Side-chain replacements in an antibody Fv against BamE

The target is BamE, a subunit of the beta-barrel assembly machine, from Ferrimonas: MRWMGITVAALLLLSGCSRITQDNYDKLELGMSKADVEAVIGRADDCSGSMGTETCVWGTDQRQIKVGFAADRAMLFTHKGL

The starting Fv is: VH: EVQLVESGGGLVQPGGSLRLSCAASGFTLSGYSIHWVRQAPGKGLEWVARIKASVGIINYADSVKGRFTISADTSKNTAYLQMNSLRAEDTAVYYCARYFDLKRGDTPTYWGQGTLVTVSS VL: DIQMTQSPSSLSASVGDRVTITCRASQDIFIFLAWYQQKPGKAPKLLIYSASSLQSGVPSRFSGSGSGTDFTLTISSLQPEDFATYYCQQYFPRSLTFGQGTKVEIK

Modelled complex:
Amino acid sequence: MRWMGITVAALLLLSGCSRITQDNYDKLELGMSKADVEAVIGRADDCSGSMGTETCVWGTDQRQIKVGFAADRAMLFTHKGL
Amino acid sequence: EVQLVESGGGLVQPGGSLRLSCAASGFTLSGYSIHWVRQAPGKGLEWVARIKASVGIINYADSVKGRFTISADTSKNTAYLQMNSLRAEDTAVYYCARYFDLKRGDTPTYWGQGTLVTVSS
Amino acid sequence: DIQMTQSPSSLSASVGDRVTITCRASQDIFIFLAWYQQKPGKAPKLLIYSASSLQSGVPSRFSGSGSGTDFTLTISSLQPEDFATYYCQQYFPRSLTFGQGTKVEIK
Repeated sequence: MRWMGITVAALLLLSGCSRITQDNYDKLELGMSKADVEAVIGRADDCSGSMGTETCVWGTDQRQIKVGFAADRAMLFTHKGL
Repeated sequence: EVQLVESGGGLVQPGGSLRLSCAASGFTLSGYSIHWVRQAPGKGLEWVARIKASVGIINYADSVKGRFTISADTSKNTAYLQMNSLRAEDTAVYYCARYFDLKRGDTPTYWGQGTLVTVSS
Repeated sequence: DIQMTQSPSSLSASVGDRVTITCRASQDIFIFLAWYQQKPGKAPKLLIYSASSLQSGVPSRFSGSGSGTDFTLTISSLQPEDFATYYCQQYFPRSLTFGQGTKVEIK
């Protein structure tokens, strides 16, 4: 029971990384909140803000999605390696 | 190629209801933002509602909130506009459109021919 | 909803004239503005997206500029096929709003 619970928790953590896909990128849309984006592709790995904006990154330098937010609305999207 | 065909327009009395259909061909409707835009006779364009079925996004213009409902049936590749509590100011040609999606690099817009809705006593 | 105000409501012009139409948003919409052309009895046609990007197949005499709240459509040398009504449209999320339109008529 405890060993299987640990294994399930580890698998759930790894499944978040698998959501960085072309199919999930295609579901993102202009005007989504950060929470809306995270519901599709998981928690952002890194976010930084400047001048009333926030840019968040999912994935690695090799395979990533990047979303720029203004006032909690997705305005700009980029991706690579998907 | 990409086509959108509206249907279901007609004459209806104030307070009545009507359901418009937007049949899509040449693409999978649920993956795109599908809009209803109306134009009263001799007047400008007015955005009404939109749906992106794949992610469950729906938005309405303030003028129709609570009266109109947009939906899609992905098995029929068709979007719908259910219009309730119709008023004379709802009289218009109703267009269905697939909007551009710059995130996907999709810049064209595609419009149907329009269907006339007349709300009159 | 974001209000879009076009100016002028109509104008008369001759073939070869430079035509300028303006559009003002009630709040900052960055570059999320499109321009459409509509001829009588036809569906609208997209001319410009992202304030200044020309749609494929649209003649280069059409250009757009602006960001934030103030936007301009310019036709550098009006042609006979350009007599139409022009609309700006904001697509800043969550709603979309058209301007009231500008009718360009032959003088």

The site combines a helix and loop spanning Asp23 to Met32, nearby Asp36, and two strands with their connecting loop, from Ala70 to Phe77. Binder residues are marked VH or VL, and unmarked residues are the target's. Numbering is sequential along each chain. Each variant is built on and compared with the template, the best design so far. All structures and binding effects come from computer prediction, not measurement.

1. Problem: Is binding weaker or stronger with VH K103R? Solution: Weaker, by prediction. In CDR-H3, VH Lys103 hydrogen-bonds to the backbones of Tyr25 and Leu28 and rests against both residues and Phe77. Arginine keeps the charge, yet yields no reliable binding arrangement, perhaps because its broader tip fits poorly.

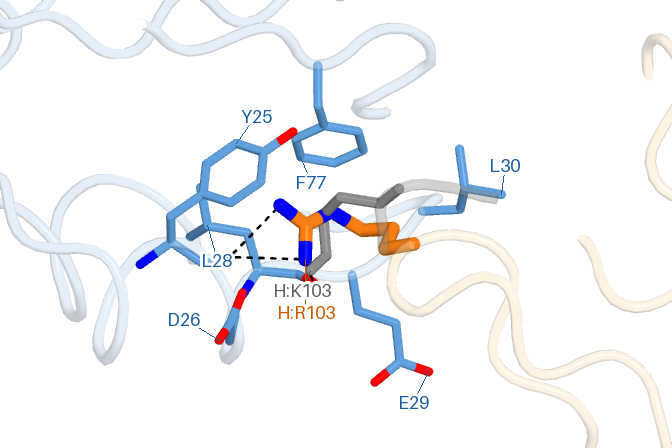
VH K103R, with the old side chain gray, the new one orange, and target residues including Tyr25, Leu28 and Phe77 blue. Each close-up shows one of several predicted models, with close polar atoms joined by dashes; only those that persist from model to model count as bonds in the text.

2. Problem: Can the VH K103E variant out-bind the template? Solution: No, it is predicted to fall short. The complex is again uncertain. Glutamate is shorter than lysine and negatively charged, so it presumably cannot supply the hydrogen bonds that backbone carbonyls accept.

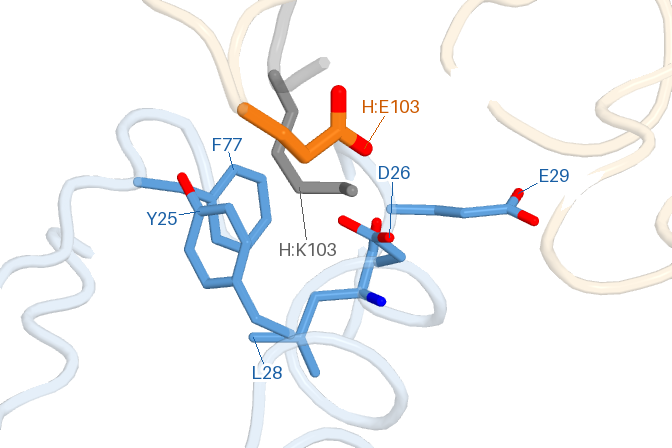
VH K103E beside target Tyr25, Leu28 and Phe77.

3. Problem: Does VL F30Y+F32I compromise recognition of the target? Solution: No, predicted recognition improves greatly, and this becomes the template. In CDR-L1, VL Tyr30 keeps the phenylalanine's contact with Met75 and adds Leu76, while the smaller VL Ile32 keeps Leu30 but leaves Met75. The binder shifts: VH Val55 meets Asp26, VL Phe92 meets Leu30, VL Asp28 makes a backbone hydrogen bond to Arg73, and VL Pro93 leaves Gly31. Better seating may explain the gain, but neither replacement can be credited alone.

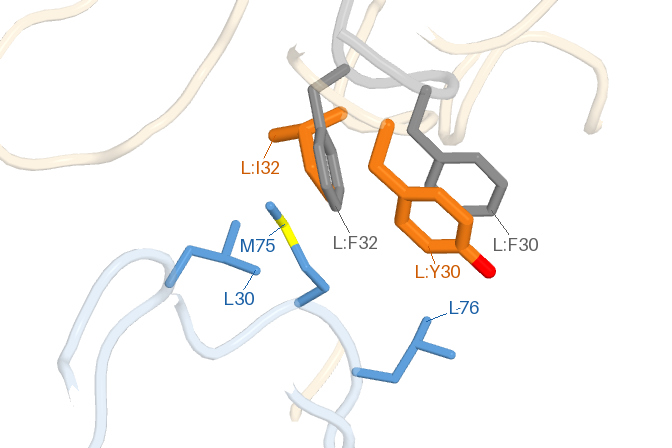
VL F30Y+F32I with target Leu30, Met75 and Leu76.

4. Problem: Is binding gained or reduced with VH S33F? Solution: Gained, by a large computed margin, so the replacement is kept. In CDR-H1, serine has no consistent partner, whereas phenylalanine lies against Glu29, probably covering the nonpolar part of that side chain. The binder shifts again, bringing VH Val55 to Asp23, VH Leu102 to Leu30 and VL Tyr30 to Ala70. VH Ile57 parts from Glu29 and VL Ile32 from Leu30, and the VL Asp28 hydrogen bond disappears.

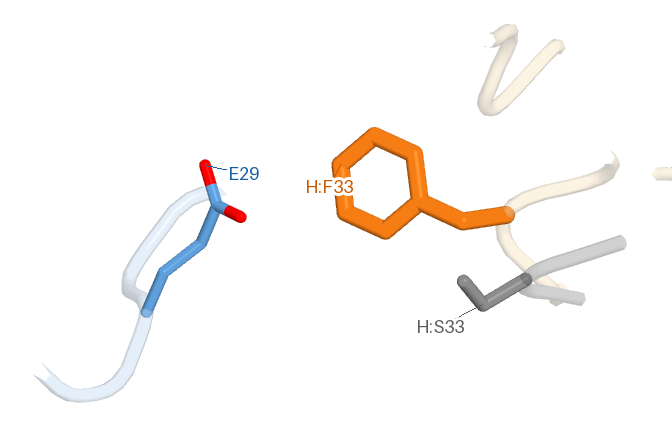
VH S33F beside target Glu29.

5. Problem: What is the net effect of VH L102R + VL P93A? Solution: A large loss in predicted binding. In the template, VH Leu102 touches Leu30, and VL Pro93 in CDR-L3 lies along Glu29, Leu30 and Gly31. The variant cannot be placed reliably. A charge beside nonpolar Leu30, a loop loosened by losing proline, or both could be responsible.

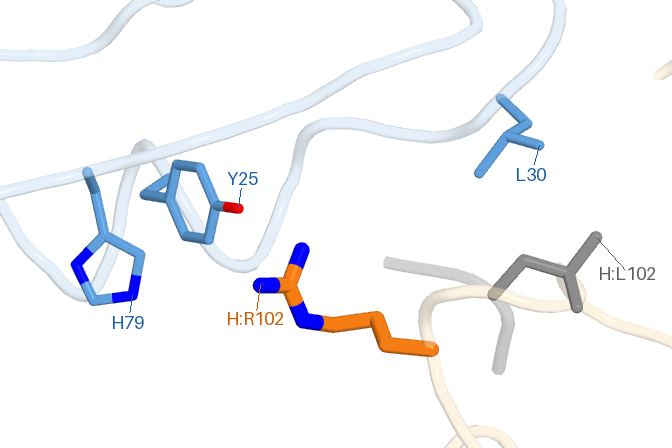
VH L102R, overlaid on the template's pose, with target Tyr25, Leu30 and His79.

6. Problem: Is binding weaker or stronger with VL P93D? Solution: Much weaker, as modelled. No dependable complex emerges. Aspartate removes the rigid ring lying along Glu29 to Gly31 and may also repel Glu29.

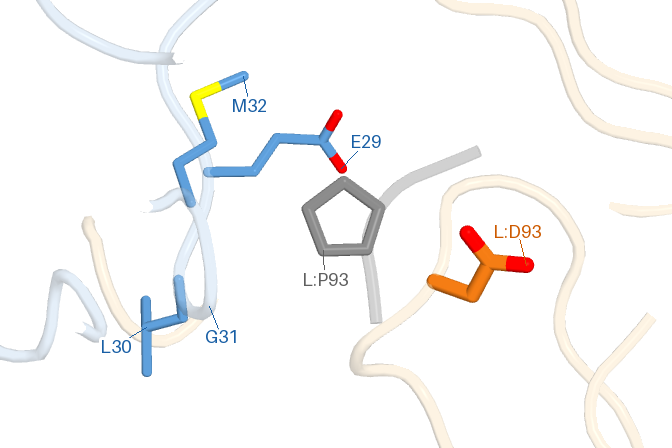
VL P93D, overlaid on the template's pose, with target Glu29 to Met32.

7. Problem: Can the VL Y30K variant out-bind the template? Solution: No, it is expected to fall far short. VL Tyr30 spans Ala70, Ala71, Arg73 and Met75, while lysine retains only Arg73. Although VL Ile32 regains Leu30, a thin, charged chain seems a poor substitute for a broad ring over these strands.

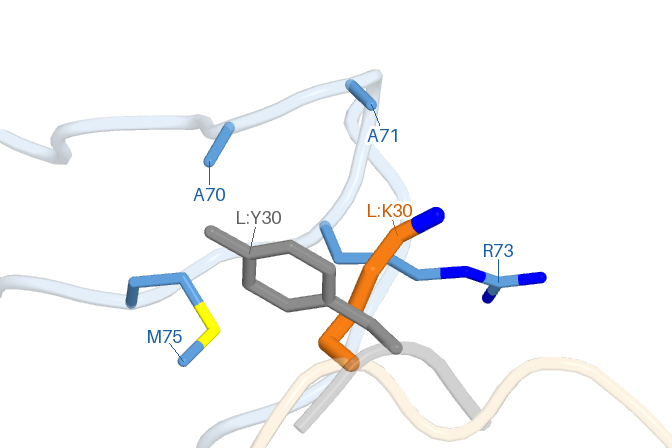
VL Y30K with target Ala70, Ala71, Arg73 and Met75.

8. Problem: Does VH I57E compromise recognition? Solution: Yes, predicted recognition suffers. In CDR-H2, isoleucine leans on Lys27. Glutamate instead sits near Glu29, where the like charges probably repel, and VH Val55 loses touch with Asp23.

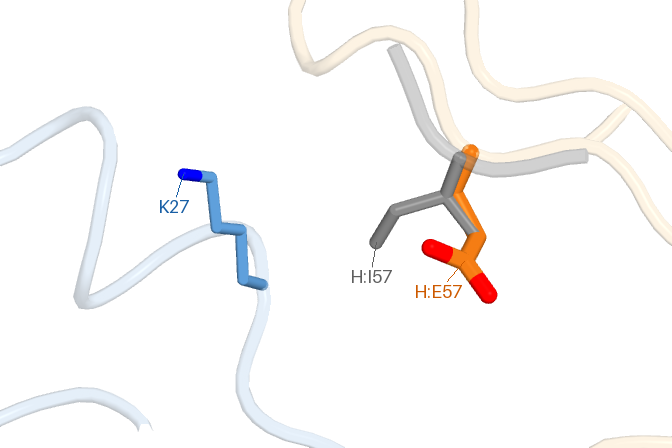
VH I57E beside target Lys27.

9. Problem: Is binding gained or reduced with VH F33H? Solution: Reduced, by prediction. Histidine only grazes Glu29, on which phenylalanine rests. Together with the serine comparison, this suggests that the position favors a large nonpolar ring over smaller, polar groups.

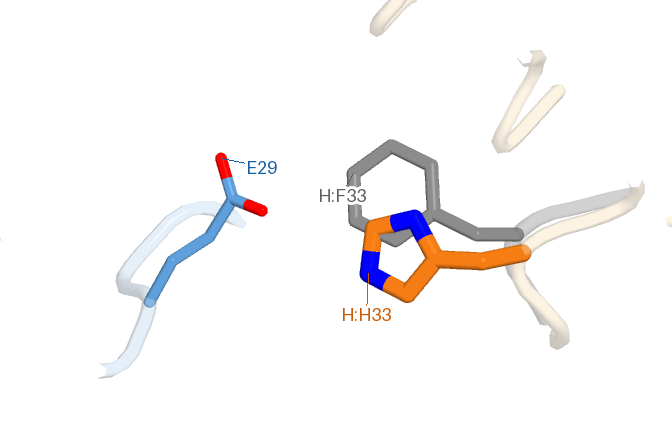
VH F33H beside target Glu29.

10. Problem: What is the net effect of VL I32V? Solution: A loss in computed binding. Isoleucine sits against Gly31 and Met75 in the template. Valine, one carbon smaller, hardly reaches either, so side-chain length appears to matter.

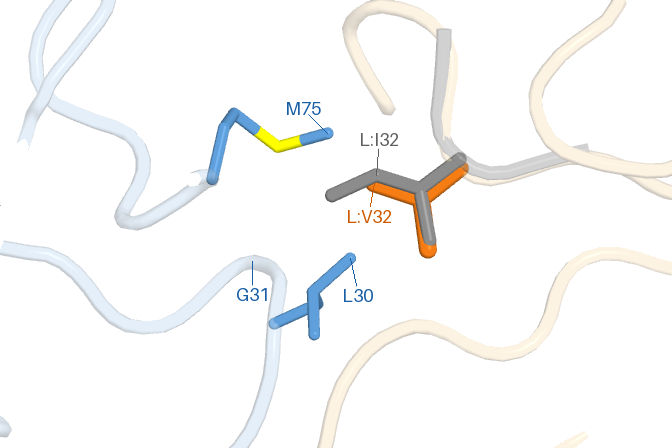
VL I32V with target Leu30, Gly31 and Met75.

11. Problem: Is binding weaker or stronger with VL D28T+Y30H? Solution: Weaker, as modelled. VL Thr28 gives up aspartate's faint contact with Arg73, and VL His30 merely brushes Ala70 where tyrosine covered the strand patch. Losing that coverage is the likelier cause, given the VL Y30K result, but the paired effects are not separated.

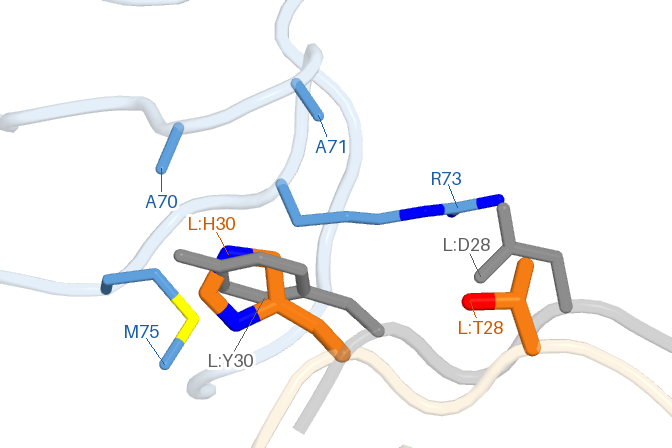
VL D28T+Y30H with target Ala70, Ala71, Arg73 and Met75.

12. Problem: Can the VH K103P variant out-bind the template? Solution: No, its predicted binding falls far short. Proline has a backbone hydrogen bond to Tyr25 and touches Glu29, Leu30 and Phe77, but lysine's bond to Leu28 is gone. A new salt bridge from VH Arg104 to Asp26 and contact between VL Ile32 and Leu30 do not compensate. As with arginine and glutamate, the likely deficit is lysine's compact ammonium group on a long stem.

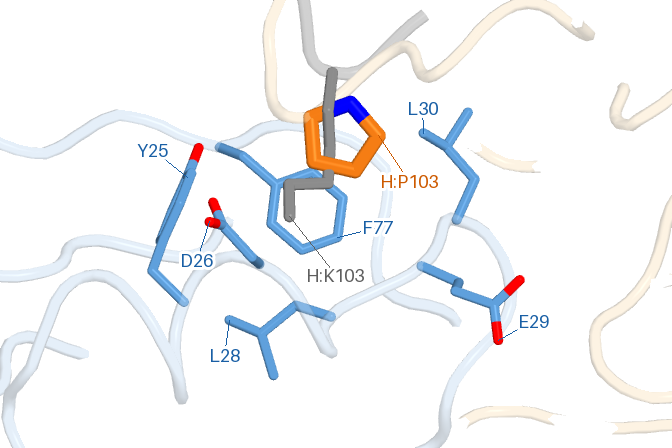
VH K103P with target residues including Tyr25, Leu28, Leu30 and Phe77.

13. Problem: Does VH R50E+L102F compromise recognition? Solution: Yes, severely, by prediction. In the template, VH Arg50 of CDR-H2 forms a salt bridge with Glu29, and VH Leu102 meets Leu30. The variant has no trustworthy placement. Charge reversal probably turns attraction into repulsion, though crowding by phenylalanine may contribute.

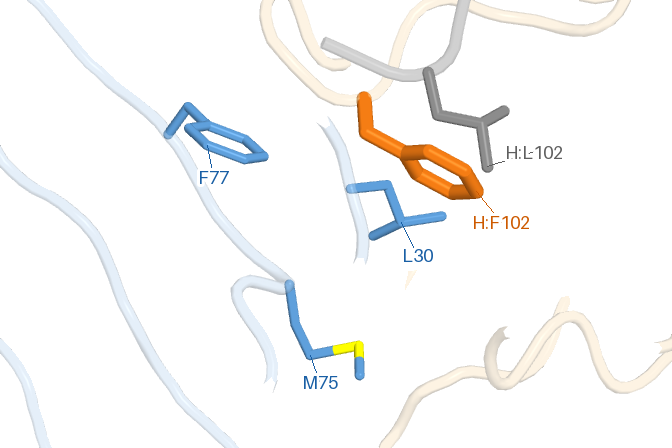
VH L102F with target Leu30, Met75 and Phe77.

14. Problem: Is binding gained or reduced with VL I32L? Solution: Neither; computed binding is about the same, and the template stays. Leucine keeps Met75 and trades Gly31 for Leu30. Unlike valine, it matches isoleucine's size, which seems more important here than branching.

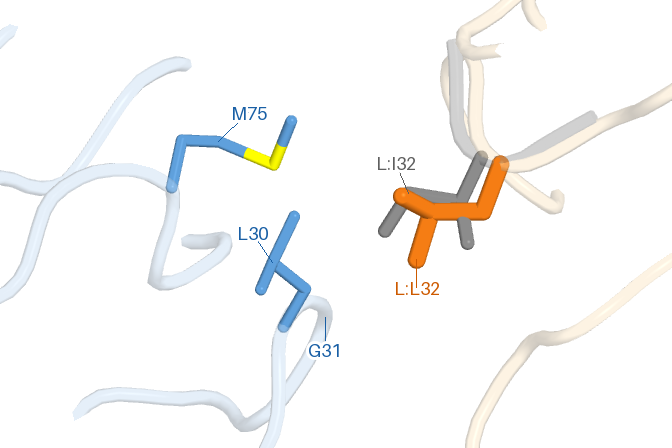
VL I32L with target Leu30, Gly31 and Met75.

15. Problem: What is the net effect of VL I31L? Solution: A large loss in predicted binding. Isoleucine presses on Met75, but leucine scarcely reaches it, and neighboring VL Tyr30 loses Ala70 and Met75. At this CDR-L1 position, branching close to the backbone may help hold the tyrosine in place.

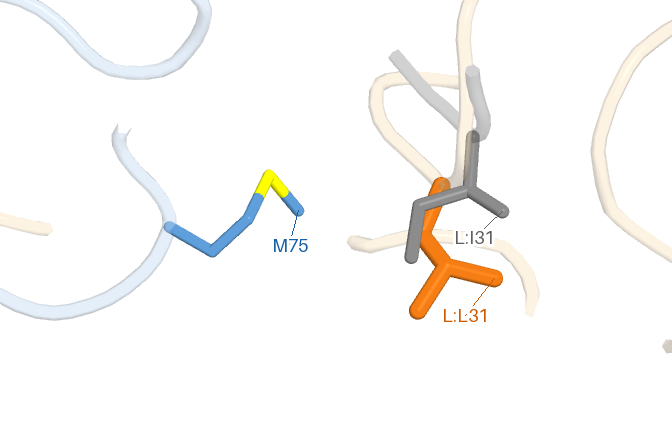
VL I31L beside target Met75.

16. Problem: Is binding weaker or stronger with VL F92L? Solution: Stronger, by prediction, and this becomes the template. In CDR-L3, leucine keeps phenylalanine's contact with Arg73 and adds Gly31. VL Asp28 recovers its backbone hydrogen bond to Arg73, VL Ile32 regains Leu30, and VL Pro93 exchanges Leu30 for Met32. The smaller side chain may let both loops settle more snugly.

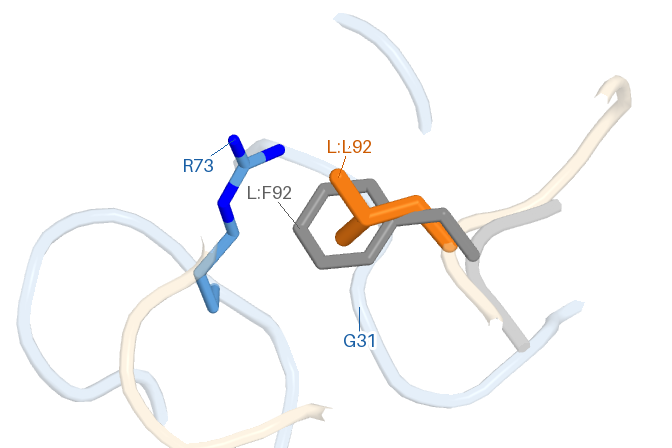
VL F92L with target Gly31 and Arg73.

The best design overall carries VH S33F and VL F30Y+F32I+F92L. Its interface is confidently modelled, and it is predicted to bind far better than the start.

Its sequence is: VH: EVQLVESGGGLVQPGGSLRLSCAASGFTLSGYFIHWVRQAPGKGLEWVARIKASVGIINYADSVKGRFTISADTSKNTAYLQMNSLRAEDTAVYYCARYFDLKRGDTPTYWGQGTLVTVSS VL: DIQMTQSPSSLSASVGDRVTITCRASQDIYIILAWYQQKPGKAPKLLIYSASSLQSGVPSRFSGSGSGTDFTLTISSLQPEDFATYYCQQYLPRSLTFGQGTKVEIK

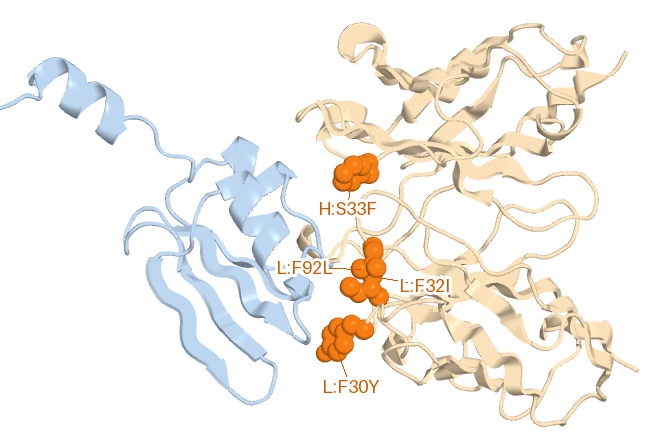
The final complex, with the target pale blue, the binder pale orange, and side chains that differ from the start as orange spheres.

On VH, the predictions favor lysine at position 103 to reach the Tyr25 and Leu28 backbones, and phenylalanine at position 33 against Glu29. They also support nonpolar VH Ile57 by Lys27. The VH Arg50 salt bridge to Glu29 and the VH Leu102 contact with Leu30 look worth keeping, though each is tested only alongside another replacement.

On VL, they favor closely fitted, largely nonpolar side chains: VL Tyr30 across the strands, VL Ile31 on Met75, isoleucine or leucine at VL position 32, and VL Leu92 and VL Pro93 around Gly31. They disfavor acidic groups near Glu29, smaller or charged substitutes for VH Phe33 and VL Tyr30, and even the seemingly conservative VH K103R, VL I31L and VL I32V.